# Substitutions in a minibinder against an Alistipes DUF1573 protein

The target is a DUF1573 domain-containing protein from Alistipes.

Target sequence: MKRCWILLPLLLASCRGGGSDSRELMTANLSALETAVDMESRRVDGDDVLAFDEMVVDLGEVPLGESRTIRVEAENVAQKPVVVLEAYTSCDCTKVSFGKKPVRSGETIVFTVDFSADLAGTFFKKIAVRHSLSDKPVSFAIEGTVIKK

Starting binder sequence: QLLSYMKKMYNYFKEKGDEEFKDFFLAFIAMYENDPKGVRDIKKLTKRYYEEYKKYEEYRKILEKLKYFLRQA

Co-folded model of the target and the binder:
Amino acid sequence: MKRCWILLPLLLASCRGGGSDSRELMTANLSALETAVDMESRRVDGDDVLAFDEMVVDLGEVPLGESRTIRVEAENVAQKPVVVLEAYTSCDCTKVSFGKKPVRSGETIVFTVDFSADLAGTFFKKIAVRHSLSDKPVSFAIEGTVIKK
Amino acid sequence: QLLSYMKKMYNYFKEKGDEEFKDFFLAFIAMYENDPKGVRDIKKLTKRYYEEYKKYEEYRKILEKLKYFLRQA
Repeated sequence: MKRCWILLPLLLASCRGGGSDSRELMTANLSALETAVDMESRRVDGDDVLAFDEMVVDLGEVPLGESRTIRVEAENVAQKPVVVLEAYTSCDCTKVSFGKKPVRSGETIVFTVDFSADLAGTFFKKIAVRHSLSDKPVSFAIEGTVIKK
Repeated sequence: QLLSYMKKMYNYFKEKGDEEFKDFFLAFIAMYENDPKGVRDIKKLTKRYYEEYKKYEEYRKILEKLKYFLRQA
């Protein structure tokens, strides 16, 4: 056994940081950093990345030719930051905008929805949201009735 | 190489304490590793962030180098 143990008892704690131990520590630190990046970068599979305050927002009656602007909040319920890539719908009557910065776990992002009432009748418009954590979009919707004056 | 650059920048901003750019590169790594075609989305976001941050020399240089590697992918 190495005699430096006995001659330098305080160095038992210090010897862990010396010479070849420093190189092992550096290697372990680099390996831990690479592992942390890999674990943090893994994509989250599942439907619950963004939890919307309201999954379906009822606009009620909207007169033909009028517009409505609403805000829909969502929480990032994943354990990793998420970036919203795009939000889209099937019709030009509905425009969606959102914040461009990463949303941390537990933080809230706001979707601003502009609806143009161009066609009389009932409507249901799904908004699909693409995000950085899965290739499955999350979605919410607006609904209501466009009425003639 | 795109992935190794993004991992290097993740570690750089993590050490620097720049949480926003750390999270930015972490999201990019996730997008790339989950879908090799995710490069298109990374390009769009990089252009978006470049316009916001190009007035800061360090961020501009890092984003320009990212754009270079994105063209190679």

All structures and binding effects described here are computed predictions, not experimental findings.

## 1. L26E

Q: Should the binder's L26E mutant bind worse than the parent sequence, meaning the best design so far?

A: No, it is predicted to bind better. In helix 2 of the binder, L26 lies against target E40, S41 and P81. Glutamate keeps only the P81 contact, and the binder shifts: its D23 settles against target R104, and its R48 adds hydrogen bonds to the backbone of target V84 and K100. The gain may owe more to this new seating than to the glutamate itself. L26E is carried forward.

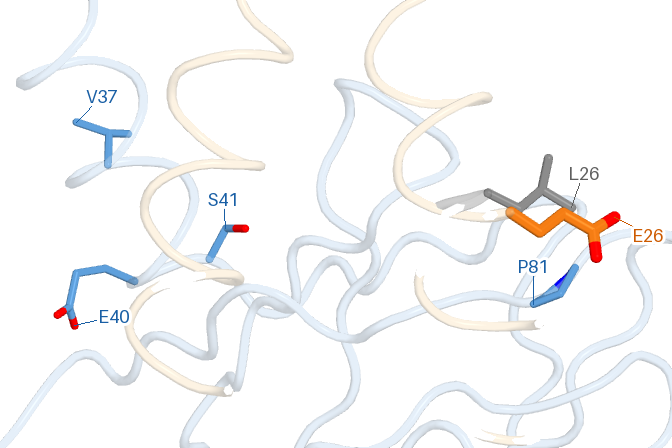
L26E near target V37, E40, S41 and P81, with the old side chain gray, the new one orange and target residues blue. The close-ups each come from a single predicted structure, whose polar contacts are dashed; the text goes by what most predictions agree on, which may be fewer bonds.

## 2. D41V

Q: What does D41V do to predicted affinity for the target?

A: It reduces it sharply. Binder D41, in helix 3, rests on target L85 and forms a salt bridge with target R130, both strand residues. Valine has no charge to offer the arginine, which may be why the mutant has no reliably modelled position on the target. D41 stays.

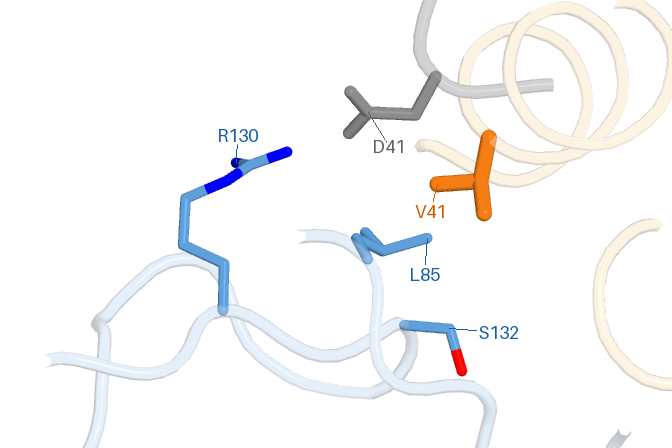
D41V with target L85, R130 and S132.

## 3. D41L

Q: Is the D41L mutant predicted to be the better binder here?

A: No, it is predicted to be far worse, and its placement is again uncertain. Leucine reaches farther than valine and might seem a good partner for target L85, but it cannot replace the salt bridge to target R130. Hydrophobic contact alone appears insufficient here, and the substitution is dropped.

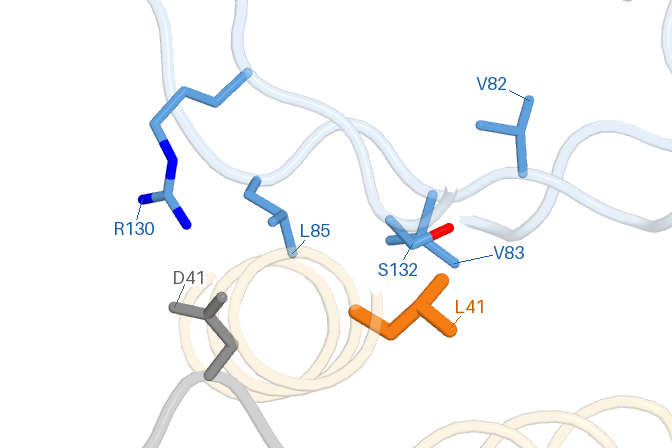
D41L, laid onto the parent's pose, with target V82, V83, L85, R130 and S132.

## 4. A30G

Q: Is the A30G mutant expected to bind more tightly than the parent sequence?

A: No, about as tightly. Binder A30, in helix 2, only grazes target K80 and L133, and glycine makes no lasting contact. Elsewhere, binder Y49 gains a hydrogen bond to the backbone of target K100, while binder D23 stops packing against target R104. The alanine methyl group seems to contribute little, but with no gain from removing it, A30 stays.

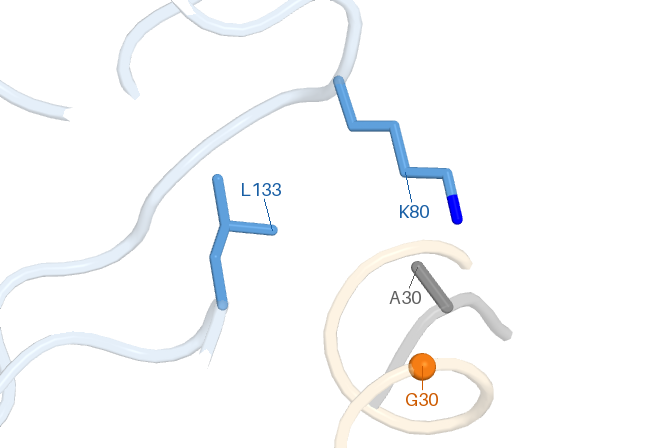
A30G with target K80 and L133.

## 5. E19Q

Q: With E19Q in place, would the modelled binder hold the target more firmly?

A: No, much less firmly. Binder E19, in helix 2, lies against R104 in a target loop and forms a salt bridge with it. Glutamine is nearly the same size but neutral, and the mutant finds no convincing bound arrangement. The negative charge is therefore the likely requirement, and E19 is retained.

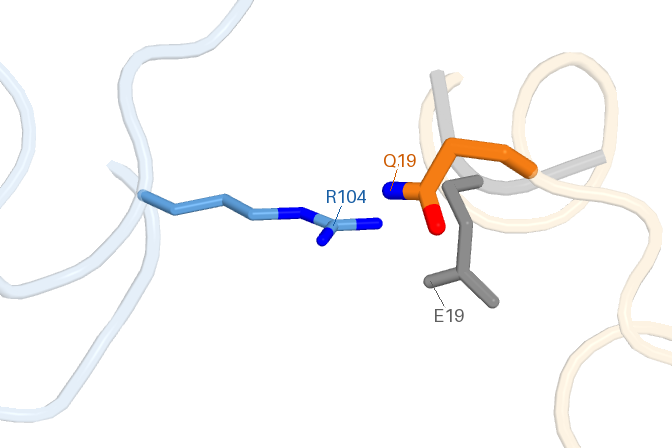
E19Q, superimposed on the parent's pose, with target R104.

## 6. L45Y

Q: So if we introduce L45Y, does predicted binding go down?

A: Yes, it drops steeply. From helix 3, binder L45 sits on a hydrophobic patch formed by target V83 and L85. With tyrosine, the complex cannot be modelled with confidence. A large, rigid ring with a polar tip probably fits poorly in the space that leucine fills. L45 stays.

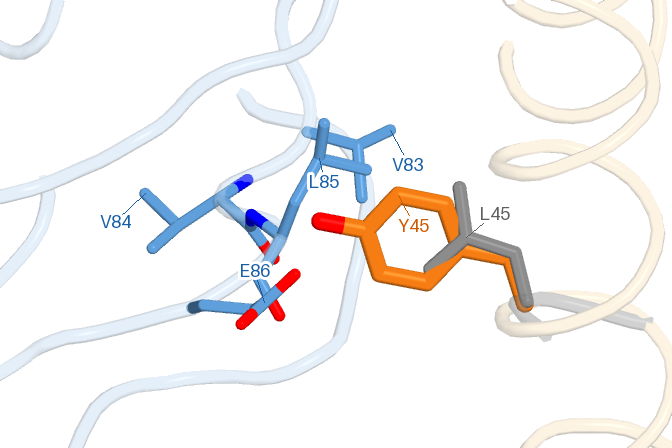
L45Y, laid onto the parent's pose, with target V83, V84, L85 and E86.

## 7. D35R

Q: Should we expect the D35R mutant to bind worse than the parent sequence?

A: Yes, it is predicted to bind far worse. Binder D35, in the loop between helices 2 and 3, sits close to target D135, which is also negative. Reversing the charge might seem to turn repulsion into attraction, yet the mutant has no dependable placement. The contacts do not explain this result, and D35 remains.

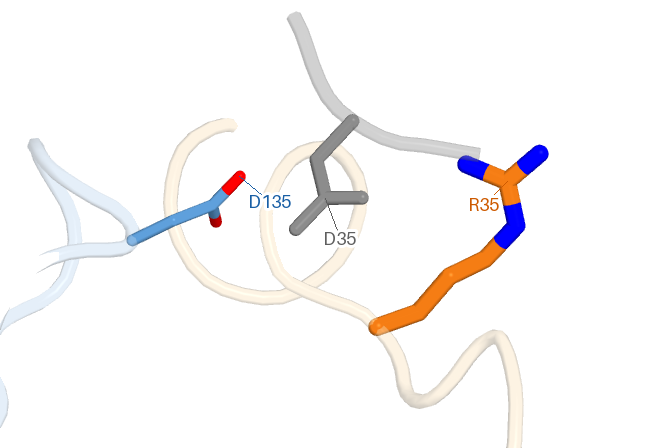
D35R, superimposed on the parent's pose, with target D135.

## 8. N34R

Q: What does N34R do to computed affinity?

A: It raises it. Binder N34, at the end of helix 2, has no consistent partner on the target. Arginine reaches a target loop, where it hydrogen-bonds to the backbone of S132, lies along S134 and forms a salt bridge with D135. Binder Y49 also gains a hydrogen bond to the backbone of target K100, though binder D23 loses its packing against target R104. Arginine's length and positive charge plausibly account for the gain, and N34R joins the parent sequence.

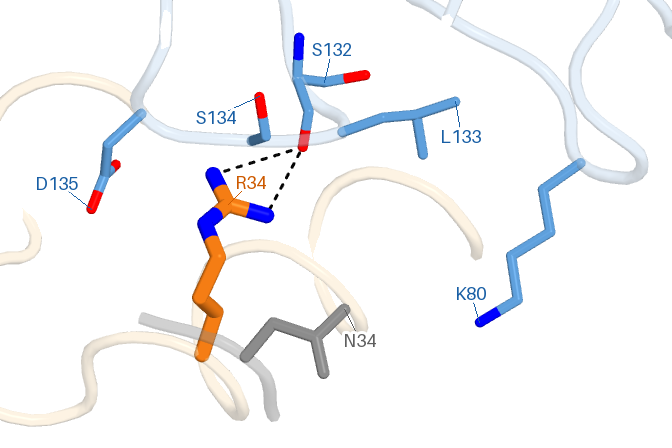
N34R with target K80, S132, L133, S134 and D135.

## 9. E19D

Q: Is the E19D mutant predicted to be the better binder?

A: No, it is predicted to be comparable. Aspartate is one carbon shorter than glutamate, but it preserves both the packing and the salt bridge with target R104. Set beside E19Q, this suggests that charge matters more than exact length at binder position 19. The parent sequence keeps E19.

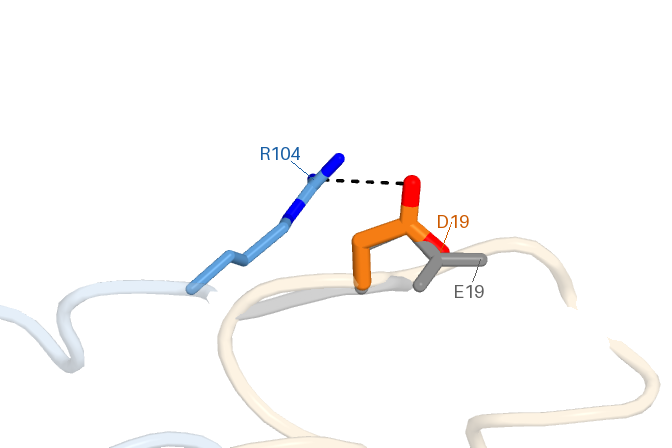
E19D with target R104.

## 10. E26A

Q: Does the E26A mutant bind more tightly than the parent sequence in the prediction?

A: No, about as tightly. Binder E26 rests against target P81, which alanine only brushes. Neither the charge nor the fuller contact seems necessary, so the earlier benefit of L26E may have come mainly from removing leucine. E26 stays.

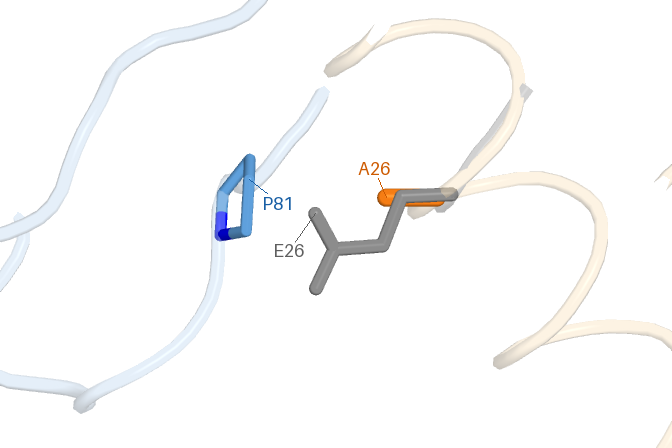
E26A with target P81.

## 11. A27V

Q: If the binder carried A27V, would we expect it to hold the target more firmly?

A: Yes, the prediction is a firmer hold. Binder A27, in helix 2, hardly reaches target V83 and S132. Valine's extra methyl groups meet P81, V83 and P102, nonpolar residues in the target's loops, and probably fill space that alanine leaves open. Binder D23 also trades packing against target P81 for target R104, and binder R48 no longer sits close to the positive charge of target K100. A27V is carried forward.

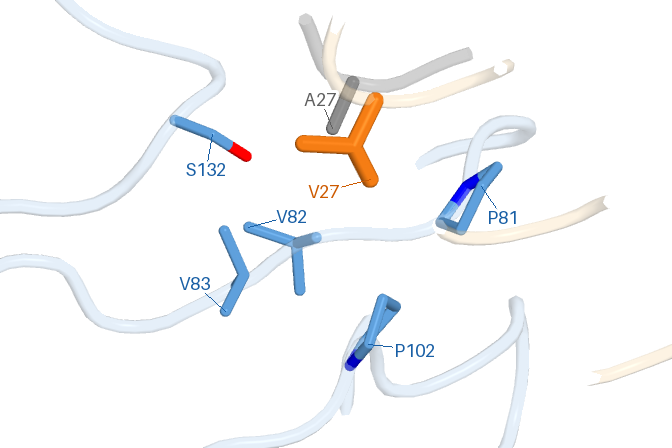
A27V with target P81, V82, V83, P102 and S132.

## 12. L45S

Q: So if we introduce L45S, does modelled binding go down?

A: Yes, it falls a long way. Serine is small and polar, a poor replacement for leucine against target V83 and L85. The binder adopts a different pose, in which its S45 hydrogen-bonds to target E143. That bond does not appear to compensate, which suggests that leucine's hydrophobic packing helps hold the binder in place. L45 is retained.

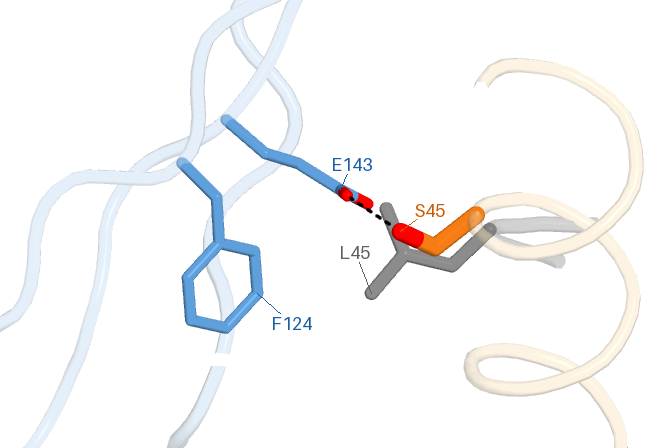
L45S, with the old binder laid onto the new pose, beside target F124 and E143.

## 13. E26Y

Q: Should the E26Y mutant bind the target worse than the parent sequence?

A: Yes, it is predicted to bind worse. Tyrosine keeps glutamate's contact with target P81 and adds target K80, while binder D23 moves its packing from target R104 to P81. However, binder E19 loses its salt bridge to target R104, and binder V27 loses contact with target P102. A bulky, largely nonpolar side chain here may disturb the seating of helix 2, as leucine perhaps does too. E26 stays.

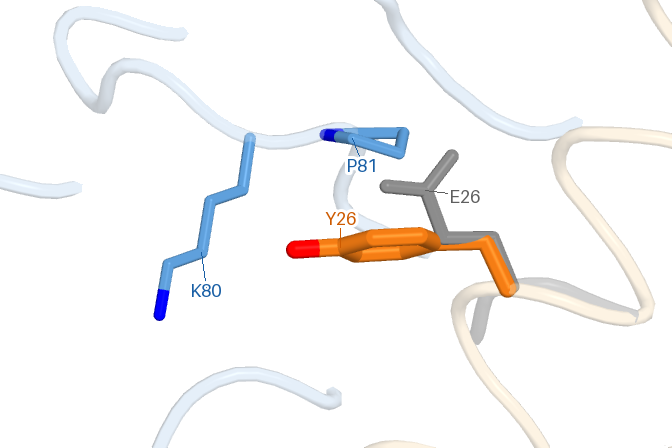
E26Y, with the old binder laid onto the new pose, beside target K80 and P81.

## 14. D41Y

Q: What does D41Y do to predicted affinity?

A: It reduces it. Binder D41 touches target L85 and pairs with target R130, despite lying near the negative target E86. Tyrosine packs against all three and hydrogen-bonds to E86, but gives up the salt bridge. Packing is also lost between binder D23 and target R104, and between binder R34 and target S134. Tyrosine's new contacts may explain why the penalty is milder than with valine or leucine, but all three mutants point to the value of a negative charge. D41 remains.

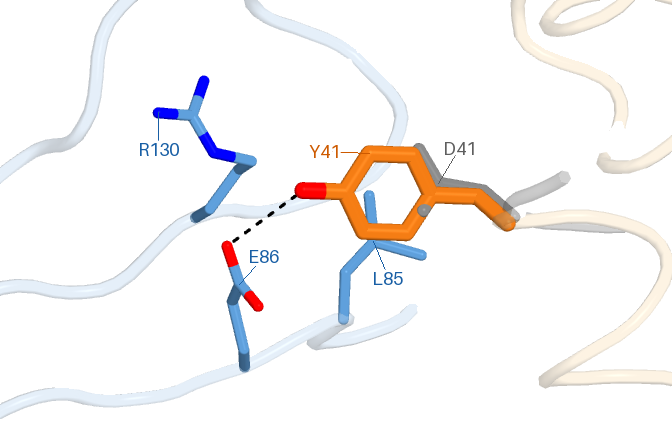
D41Y with target L85, E86 and R130.

## 15. G38N

Q: Is the G38N mutant predicted to be the better binder here?

A: Yes, it is predicted to be better. Binder G38, early in helix 3, makes no stable contact with the target, and asparagine only skims target D135. The other change brings binder D35 near that same aspartate, which would ordinarily be unfavorable, so the contacts do not explain the gain. Replacing a flexible glycine might steady the local backbone, but that is conjecture. G38N is carried forward.

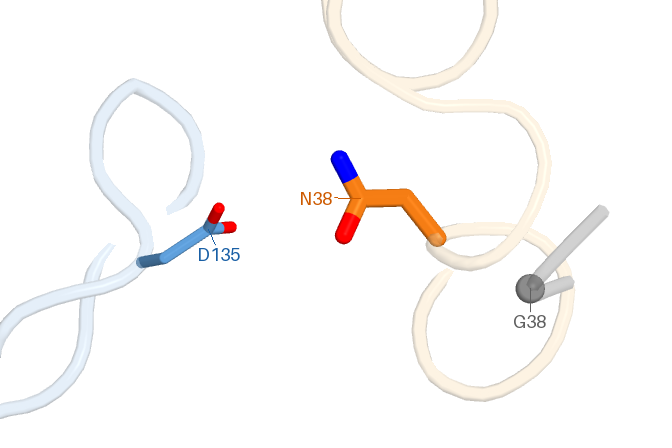
G38N with target D135.

## 16. L45M

Q: Is the L45M mutant expected to bind more tightly than the parent sequence?

A: No, less tightly. Methionine covers target V83 and L85 as leucine does, and binder D23 and V27 gain contacts with target P81 and V83, respectively. But binder F24 comes away from target K101 and P102, binder V27 also leaves P102, and binder R48 approaches the like charge of target K100. The longer, unbranched side chain may alter how the helices sit, so shape seems to matter as well as hydrophobicity. L45 stays.

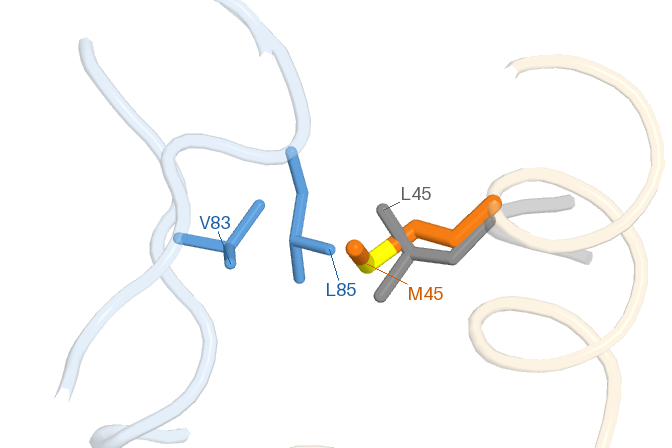
L45M with target V83 and L85.

## The best design and what this target wants

The best design of the series carries L26E, A27V, N34R and G38N. It is predicted to bind far better than the starting sequence, and its interface is modelled with confidence.

Final binder sequence: QLLSYMKKMYNYFKEKGDEEFKDFFEVFIAMYERDPKNVRDIKKLTKRYYEEYKKYEEYRKILEKLKYFLRQA

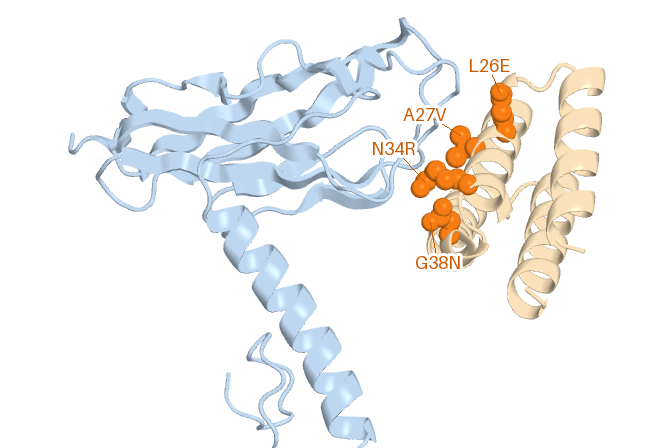
The whole final complex, with the target pale blue, the binder pale orange and the side chains that differ from the start shown as orange spheres.

The predictions favor closely fitted hydrophobic side chains on the target's nonpolar surface. Leucine is the best of those tried at binder position 45, against target V83 and L85, and valine does better than alanine at binder position 27, against target P81 and P102.

Around that surface, they favor complementary charges. The binder does best with an acid of either length at position 19 for target R104, aspartate at 41 for target R130, and arginine at 34 for target D135 and its loop. Binder position 26 accepts glutamate or alanine, and asparagine is preferred to glycine at 38 for reasons that remain unclear.

Other binder residues contribute modelled contacts but are not tested by substitution. Among them, E20 and E52 pair with target K101, D23 with target R104, and K44 with target E86. Binder F24 and M31 add packing, while binder R48 and Y49 hydrogen-bond to the target's backbone.

The predictions argue against removing the binder's charge at 19 or 41, placing leucine or tyrosine at 26, and exchanging L45 for a smaller polar, aromatic or more flexible side chain. They also disfavor arginine at binder position 35, although it helps at 34, so a nearby opposite charge on the target is not enough to expect a gain.